# Reading a Binder Against bS6m, Mutation by Mutation

## The starting design and how it sits

The target is bS6m, a small ribosomal subunit protein from Candida; the chain used here may be one domain of it. The binder is an 80-residue, three-helix minibinder.

Target sequence: MYYELFAIARITDPLNTAKEATKIASTVGKLILNNRGIIRDITSLGAKPLPQIISKEQERHFQGYHFIIGFDSSPNVQTQLLRTLRRDPRILRSSIMKHDLTHNLNPGTTIEQALRATK

Starting design: DRILREAKEKFYERSQKLFDKFEEKGAEDLPMDFLPEYSKAWSEFEERVETKDPKERKEAAEALNEILDENDERILERLQ

Structure prediction before any mutation:
């Protein structure tokens, strides 16, 4: 089945905003490959304002590094991936959408939907 | 069937090496140019294997192996 992961990574170095996202994407890619999945595409959307400001004592998160990974896997692998991502403190937000390729007369990808949401 | 199995194993090995090499070099960009090429090569391999013709299957495995080897060379050049 085809899925798209949308993720927002914490920015820990303002001069290298992709630092954490690169590490996360590599971990994700290897997990999918270790479970006989296929990586179809990675789309980097870059550092963007968060849809909601996340505040912690002495720290506020106003932006995060947004990216999308398109992949094929079993539903079990997709579930395992999401569990792993939710436990990672470097990830501010993650979600996975299943794509139904049988509806693709006017396809909306997770990438296109994320861009349209404009948040 | 050994030929198909070996080609599949090489694909997964090279795909994981792709991520390893970009991490090792500290590249900020992920291997975005190479991932679509690996995806396309895999899709073409799967399509040709569906024919069930032993000659076509052997040629499909050889084509996949060639693309993986060519991309290994391109990756080394990019990361120098």
């Amino acid at each position: 089945m085809y899925y798209e992961l949308f993720a927002i990574a914490r920015i820990t170095d303002p001069l290298n905003t992709a630092k954490e996202a690169t590490k996360i994407a590599s971990t994700v890619g290897k997990l999918i490959l270790n479970n006989r999945g296929i990586i179809r595409d990675i789309t980097s959307l870059g550092a963007k304002p968060l849809p909601q400001i996340i505040s912690k004592e002495q720290e506020r998160h106003f932006q995060g590094y947004h990216f999308i990974i398109g992949f094929d896997s079993s539903p079990n692998v997709q579930t395992q991936l999401l569990r792993t991502l939710r436990r990672d403190p470097r990830i501010l937000r993650s979600s996975i959408m299943k794509h139904d390729l049988t509806h693709n007369l006017n396809p909306g990808t997770t990438i296109e939907q994320a861009l349209r949401a404009t948040k | 069937d050994r030929i198909l199995r070996e080609a599949k194993e090489k694909f997964y090995e090279r795909s994981q090496k792709l991520f390893d090499k970009f991490e090792e070099k500290g590249a900020e960009d992920l291997p975005m140019d190479f991932l679509p090429e690996y995806s396309k090569a895999w899709s073409e391999f799967e399509e040709r294997v569906e024919t069930k013709d032993p000659k076509e299957r052997k040629e499909a495995a050889e084509a996949l192996n060639e693309i993986l080897d060519e991309n290994d060379e391109r990756i080394l050049e990019r990361l120098q």

All structures and binding effects here are computed, not measured.

The binder's first helix lies along a target helix (Ala18 to Asn34) and reaches the neighboring strand (Ile38 to Ser44). Binder Phe19 sits deepest, against target Ser26, Gly29, Lys30, Leu33, Ile39 and Ile42. Around it, Phe11 and Tyr12 cover Ile38, while Glu9, Asp20 and Glu23 pair with target Arg36 and Lys30. The loop after this helix places Leu30 and Met32 near Ile42. The second helix adds Leu35 on Ile39 and Ile42, Trp42 on Ile38, and Ser39 and Ser43 beside Arg40.

Each mutant below is compared with the working design, the best so far.

## Q16L

What's the likely effect of Q16L? Gln16, on the binder's first helix, packs on target Leu33 and hydrogen-bonds to Asn34.

Result: Likely a gain in binding. Leu16 gives up the Asn34 hydrogen bond but packs on both Lys30 and Leu33. A nonpolar side chain probably suits Leu33 better than an amide does. The working design now carries Leu16.

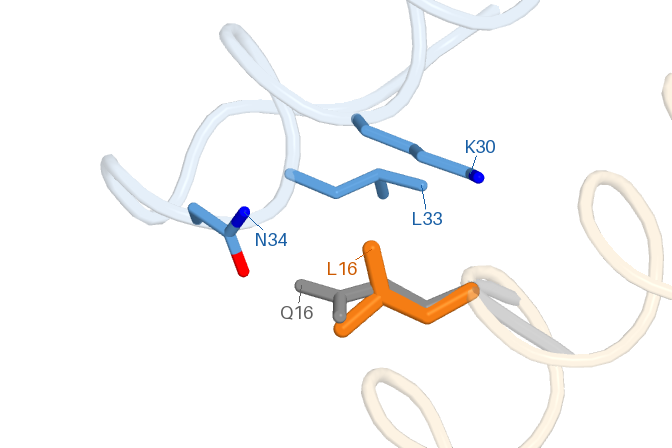
Close-up of Q16L, with the old side chain in gray, the new one in orange and target residues Lys30, Leu33 and Asn34 in blue. These views use one predicted model apiece and draw its polar contacts as dashes; the discussion ignores those that don't recur across predictions.

## L16R/M32D/P36L

Say whether L16R/M32D/P36L hurts or helps the binder's predicted binding to the target. Leu16 packs on Lys30 and Leu33, Met32 in the loop packs on Ile42, and Pro36, early in the second helix, lightly touches Arg40 and Asp41.

Result: Hurts, by a large margin in the prediction. The model finds no trustworthy placement for this mutant, so there are no new contacts to read. One plausible cause is charge placed against nonpolar Leu33 and Ile42, but the three mutations are not separated. The working design stays as it was.

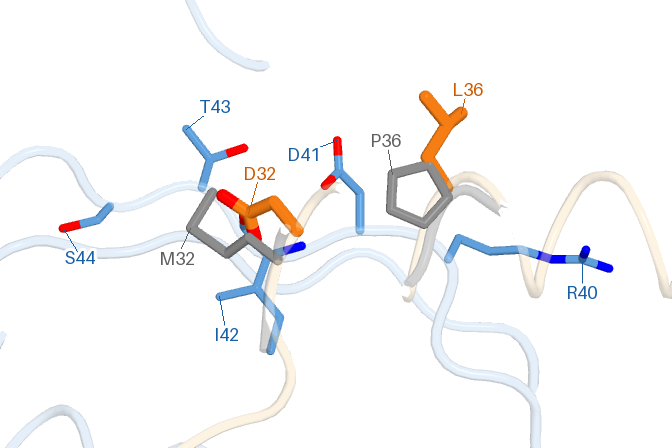
Close-up of M32D and P36L, laid onto the earlier design's pose, near target Arg40, Asp41 and Ile42.

## F19S

Does the F19S variant represent an improvement in predicted binding to the target? Phe19 is the first helix's central contact, touching Ser26, Gly29, Lys30, Leu33, Ile39 and Ile42.

Result: No, a regression, and a large one by prediction. The modelled complex loses its reliable pose. Serine is small and polar, so it probably cannot fill the space that the phenyl ring occupies among these residues. Phe19 stays.

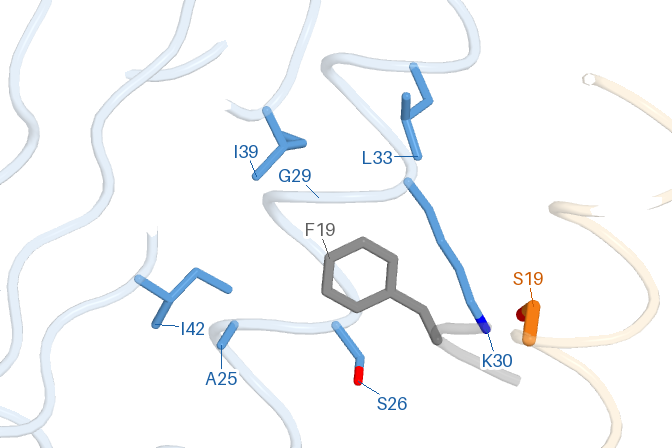
Close-up of F19S, laid onto the earlier design's pose, with target Leu33, Ile39 and Ile42 among the residues drawn.

## L35K

Is L35K a gain-of-affinity substitution? Leu35, on the second helix, packs on target Ile39 and Ile42.

Result: No, it is predicted to reduce affinity greatly. Lys35 packs on Asp41 instead, and binder Glu9 and Glu46 form salt bridges with Arg36 and Arg40. Ser39, however, loses its hydrogen bonds to Arg40. The new charge pairs apparently do not repay the lost nonpolar contact with the two isoleucines. Leu35 stays.

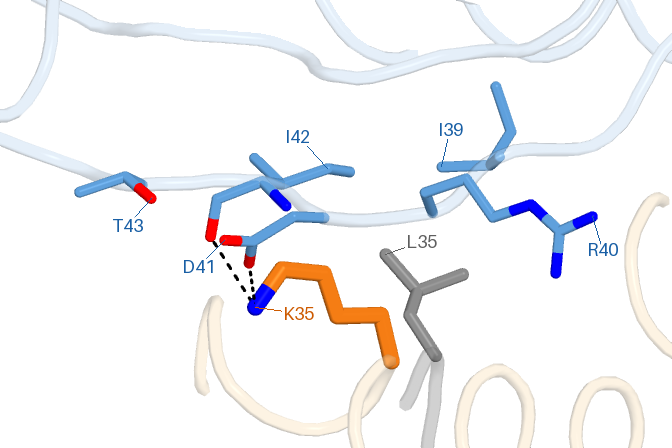
Close-up of L35K beside target Ile39, Asp41 and Ile42.

## L16Q/D20R/L30V

What's the likely effect of L16Q/D20R/L30V? Leu16 packs on Lys30 and Leu33, Asp20 forms a salt bridge with Lys30, and Leu30 in the loop packs on Thr22, Ala25 and Ile42.

Result: Likely a loss in binding, and a heavy one. No dependable pose emerges. D20R would swap an attraction to Lys30 for a repulsion, which may contribute, though the trio cannot be untangled. None of the three is kept.

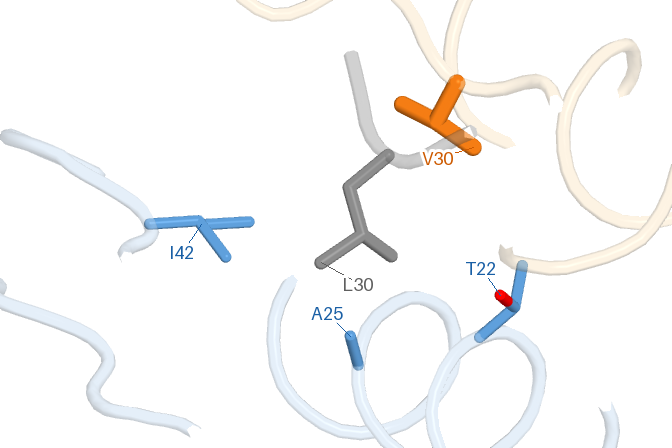
Close-up of L30V, laid onto the earlier design's pose, near target Thr22, Ala25 and Ile42.

## Y12K/S15A/L30V

Say whether Y12K/S15A/L30V hurts or helps the binder's predicted binding to the target. Tyr12 packs on Leu33, Arg36 and Ile38, and its side chain hydrogen-bonds to the backbone of Arg36 and Gly37. Ser15 packs on Leu33, and Leu30 on Thr22, Ala25 and Ile42.

Result: Hurts, with a far weaker prediction. The model cannot place the complex with confidence. Lys12 would bring positive charge close to Arg36, a likely problem, but the blame cannot be assigned to one mutation. The working design is unchanged.

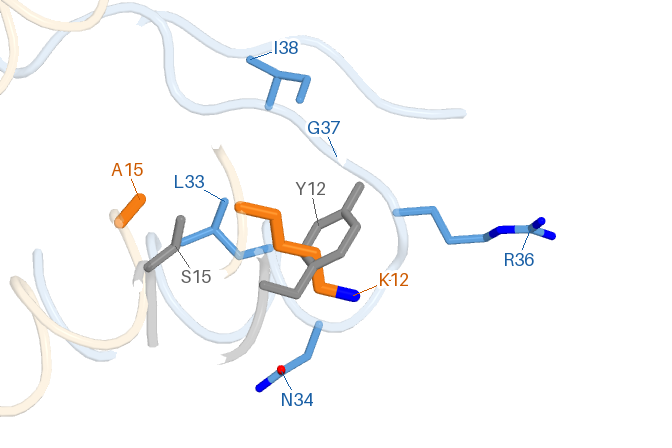
Close-up of Y12K and S15A around target Leu33, Arg36 and Ile38.

## S15L/M32F/I67R

Does the S15L/M32F/I67R variant represent an improvement in predicted binding to the target? Ser15 packs on Leu33 and Met32 on Ile42. Ile67, on the third helix, has no steady target contact.

Result: Yes, an improvement. Leu15 still packs on Leu33, while Phe32 reaches Thr22, Ala25, Ser26 and Ile42. The loop also gains backbone hydrogen bonds, from Ala27 to Thr17 and Ala18 and from Glu28 to Tyr65, while Ser39 and Ser43 lose theirs to Arg40. The larger nonpolar surface at position 32 is a likely help, but the mutations arrive together. All three join the working design.

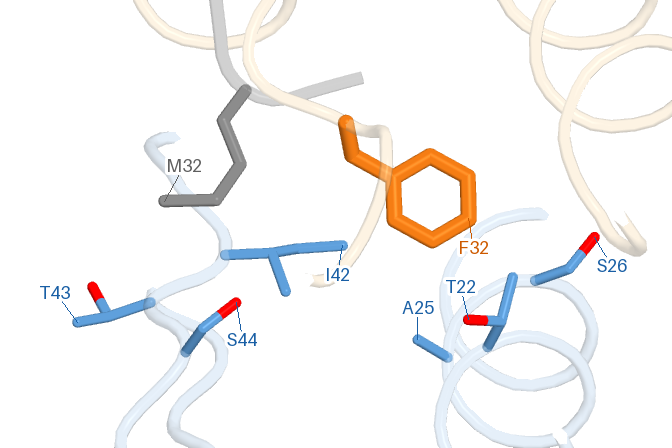
Close-up of M32F near target Thr22, Ala25, Ser26 and Ile42.

## Y12A

Is Y12A a gain-of-affinity substitution? Tyr12 packs on Leu33 and Arg36, with side-chain hydrogen bonds to the backbone of Arg36 and Gly37.

Result: No, affinity is predicted to be essentially unchanged. Ala12 keeps only Leu33, but binder Lys8 now packs on Ile38 and hydrogen-bonds to the backbone of Arg36. That substitution of one contact for another may offset the loss. Tyr12 remains in the working design.

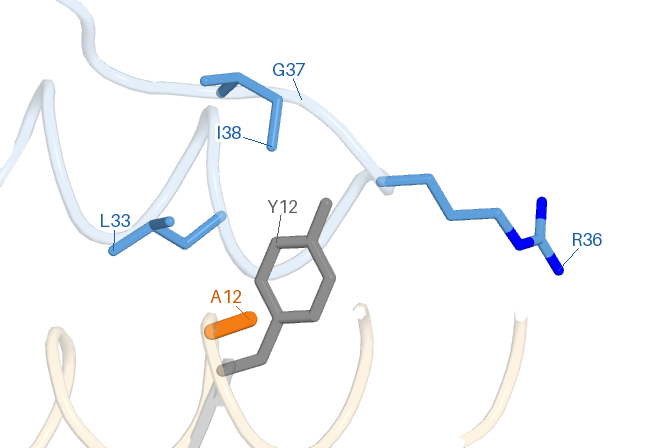
Close-up of Y12A near target Leu33, Arg36, Gly37 and Ile38.

## S39L

What's the likely effect of S39L? Ser39, on the side of the second helix facing the strand, packs on Arg40.

Result: Likely a loss in binding, and a large one. Leu39 packs on Ile39 and Asp41, yet Glu23 loses its hydrogen bond to Ser26 and Ala27 loses its backbone bonds to Thr17 and Ala18. The bulkier side chain may disturb the fit elsewhere. Ser39 stays.

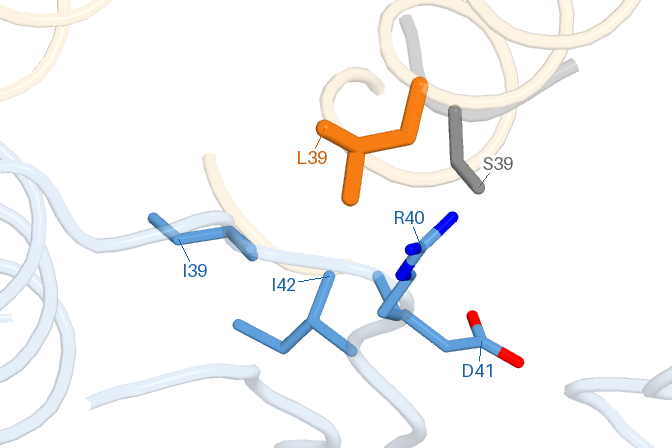
Close-up of S39L, with the old binder laid onto the new pose, near target Ile39, Arg40 and Asp41.

## W42F/E44A/E77R

Say whether W42F/E44A/E77R hurts or helps the binder's predicted binding to the target. Trp42, on the second helix, packs on Ile38. Glu44 and Glu77 have no steady target contact.

Result: Helps. Phe42 still packs on Ile38, and positions 44 and 77 still touch nothing steadily. The contacts do not explain the gain, and no single mutation can claim it. All three are carried forward.

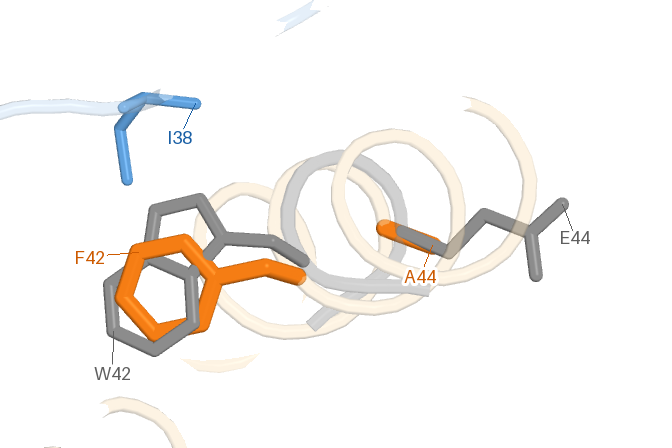
Close-up of W42F and E44A, with target Ile38.

## Y12D/E28L/S39T

Does the Y12D/E28L/S39T variant represent an improvement in predicted binding to the target? Tyr12 packs on Leu33, Arg36 and Ile38 and hydrogen-bonds to the backbone of Arg36 and Gly37. Glu28 makes a backbone hydrogen bond to Tyr65, and Ser39 lightly touches Ile38, Ile39 and Arg40.

Result: No, a regression, and a severe one. The pose shifts: Asp12 keeps only Leu33, Leu28 moves to Thr22, and Thr39 only grazes Arg40. Ala27 loses its backbone bonds to Thr17 and Ala18. A charged Asp12 against Leu33 is a poor match and may contribute, but the mutations are not isolated. The working design stands.

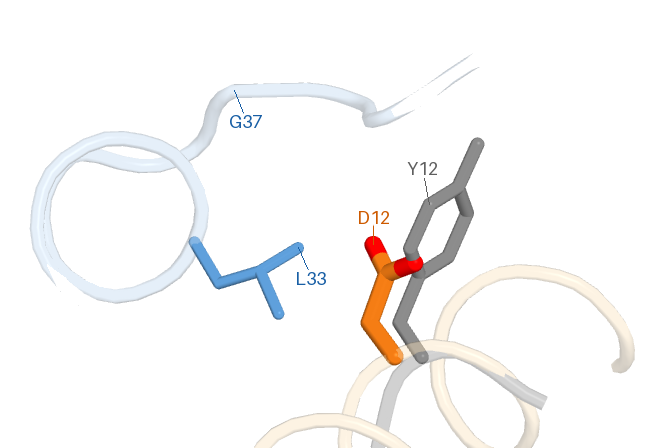
Close-up of Y12D, with the old binder laid onto the new pose, near target Leu33 and Gly37.

## L16W/G26E/S39E

Is L16W/G26E/S39E a gain-of-affinity substitution? Leu16 packs on Lys30 and Leu33. Gly26, in the loop, lightly touches Asn16, Ala18 and Thr22, and Ser39 does the same to Ile38, Ile39 and Arg40.

Result: No, it is predicted to reduce affinity sharply, without a credible pose. Trp16 and Glu26 are both much larger than what they replace, so crowding is possible, but which mutation matters is unknown. None is adopted.

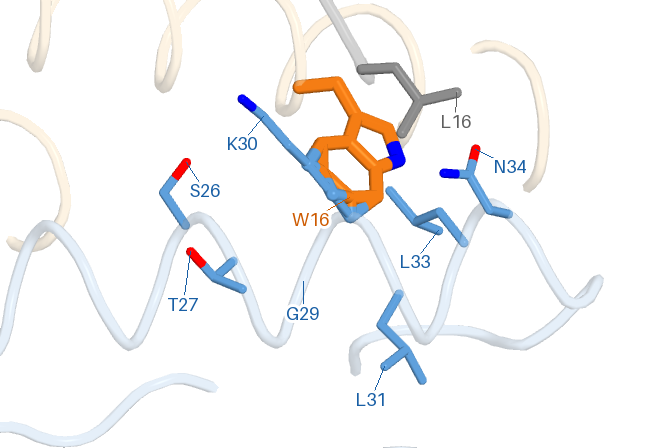
Close-up of L16W near target Lys30, Leu33 and Asn34.

## D20Q/P31L/L35F

What's the likely effect of D20Q/P31L/L35F? Asp20 forms a salt bridge with Lys30, Pro31 in the loop packs on Thr22, and Leu35 packs on Ile42.

Result: Likely a loss in binding, again a large one, and the modelled pose is unreliable. Gln20 has no charge to pair with Lys30, which may be part of the cause; the other two changes cannot be ruled out. The working design keeps its residues.

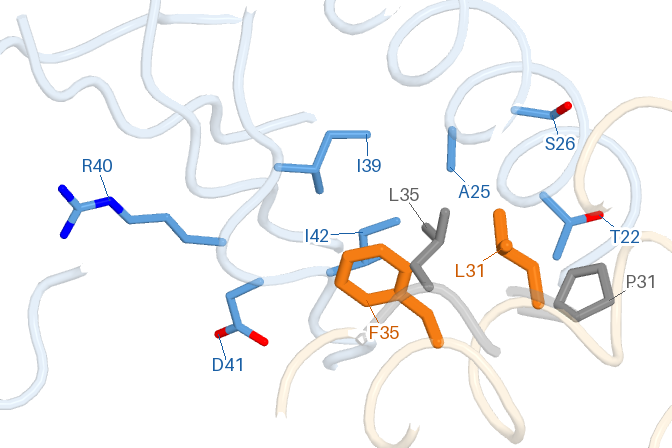
Close-up of L35F and P31L near target Thr22, Ile39 and Ile42.

## Y12S

Say whether Y12S hurts or helps the binder's predicted binding to the target. Tyr12 packs on Leu33, Arg36 and Ile38, and its side chain hydrogen-bonds to the backbone of Arg36 and Gly37.

Result: Hurts, plainly though not drastically. Ser12 keeps only Leu33. Lys8 moves onto Ile38, Leu16 onto Asn34 and Ser39 onto Arg40, but these do not appear to compensate. Serine's polar group may suit Leu33 less well than alanine's methyl. Tyr12 stays.

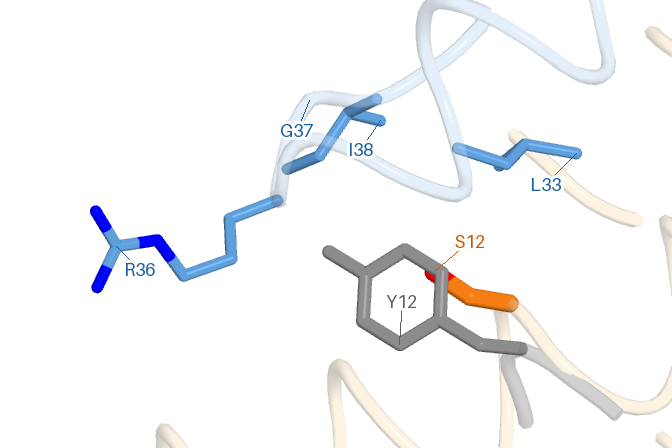
Close-up of Y12S near target Leu33, Arg36, Gly37 and Ile38.

## D29E/L35I/K55E

Does the D29E/L35I/K55E variant represent an improvement in predicted binding to the target? Asp29, in the loop, packs on Ser44, and Leu35 packs on Ile42. Lys55, on the third helix, has no steady contact.

Result: No; predicted binding is neither better nor worse. Glu29 only brushes Ala18, Ser44 and Tyr65, while Ile35 packs on Ile39. Isoleucine keeps position 35 nonpolar, which probably helps it pass. The working design is retained.

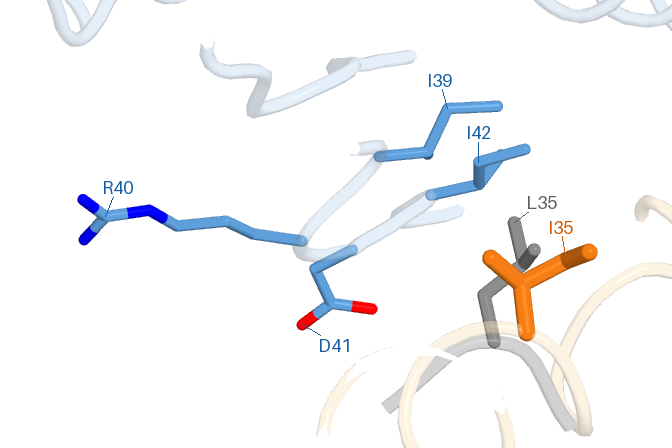
Close-up of L35I near target Ile39, Asp41 and Ile42.

## F11Q

Is F11Q a gain-of-affinity substitution? Phe11, near the start of the first helix, packs on Ile38.

Result: No, it is predicted to reduce affinity by a large margin. Gln11 holds no steady contact, Tyr12 loses Arg36, and Glu23 loses its hydrogen bond to Ser26. A polar amide is probably a poor partner for Ile38. Phe11 stays.

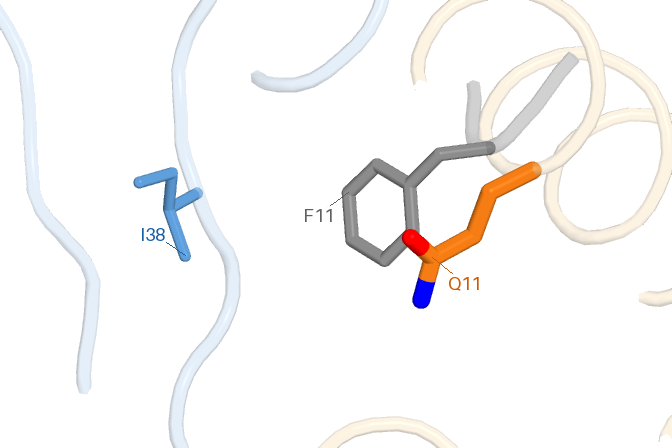
Close-up of F11Q beside target Ile38.

## The final design

The best design is the working design after W42F/E44A/E77R. It also carries Q16L and S15L/M32F/I67R, and is predicted to bind far better than the start.

Final design: DRILREAKEKFYERLLKLFDKFEEKGAEDLPFDFLPEYSKAFSAFEERVETKDPKERKEAAEALNERLDENDERILRRLQ

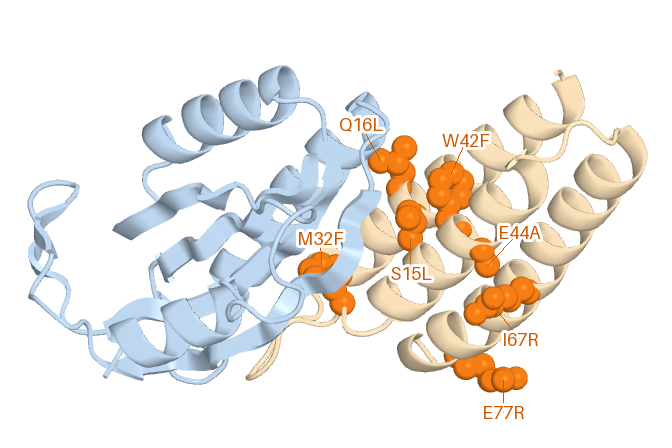
The whole final complex, with the target in pale blue, the binder in pale orange and the side chains that differ from the start as orange spheres.

## What this target wants from a binder

The predictions favor a nonpolar face on the binder's first helix, set against target Leu33, Ile38, Ile39 and Ile42. Phe19 is its center and Phe11 its outer anchor; a small or polar replacement at either costs heavily. Leucine at 16 is favored over glutamine. Position 12 is more forgiving: alanine matches tyrosine, but serine is worse, and lysine and aspartate appear only in failing combinations.

On the second helix, position 35 should stay nonpolar. Leucine works, isoleucine passes in company, lysine fails, and phenylalanine is unresolved. Position 39 favors a small serine over leucine. Phenylalanine serves at 42, and at 32 in the loop, though both arrive with other mutations.

Around this core, acidic Asp20 and Glu23 suit Lys30. Both replacements tried for Asp20 sit in losing groups, so its importance is likely but unproven. The loop's backbone bonds to Thr17, Ala18 and Tyr65 also seem worth preserving. Above all, the predictions advise against trading nonpolar contact for charge, even when new salt bridges appear in return.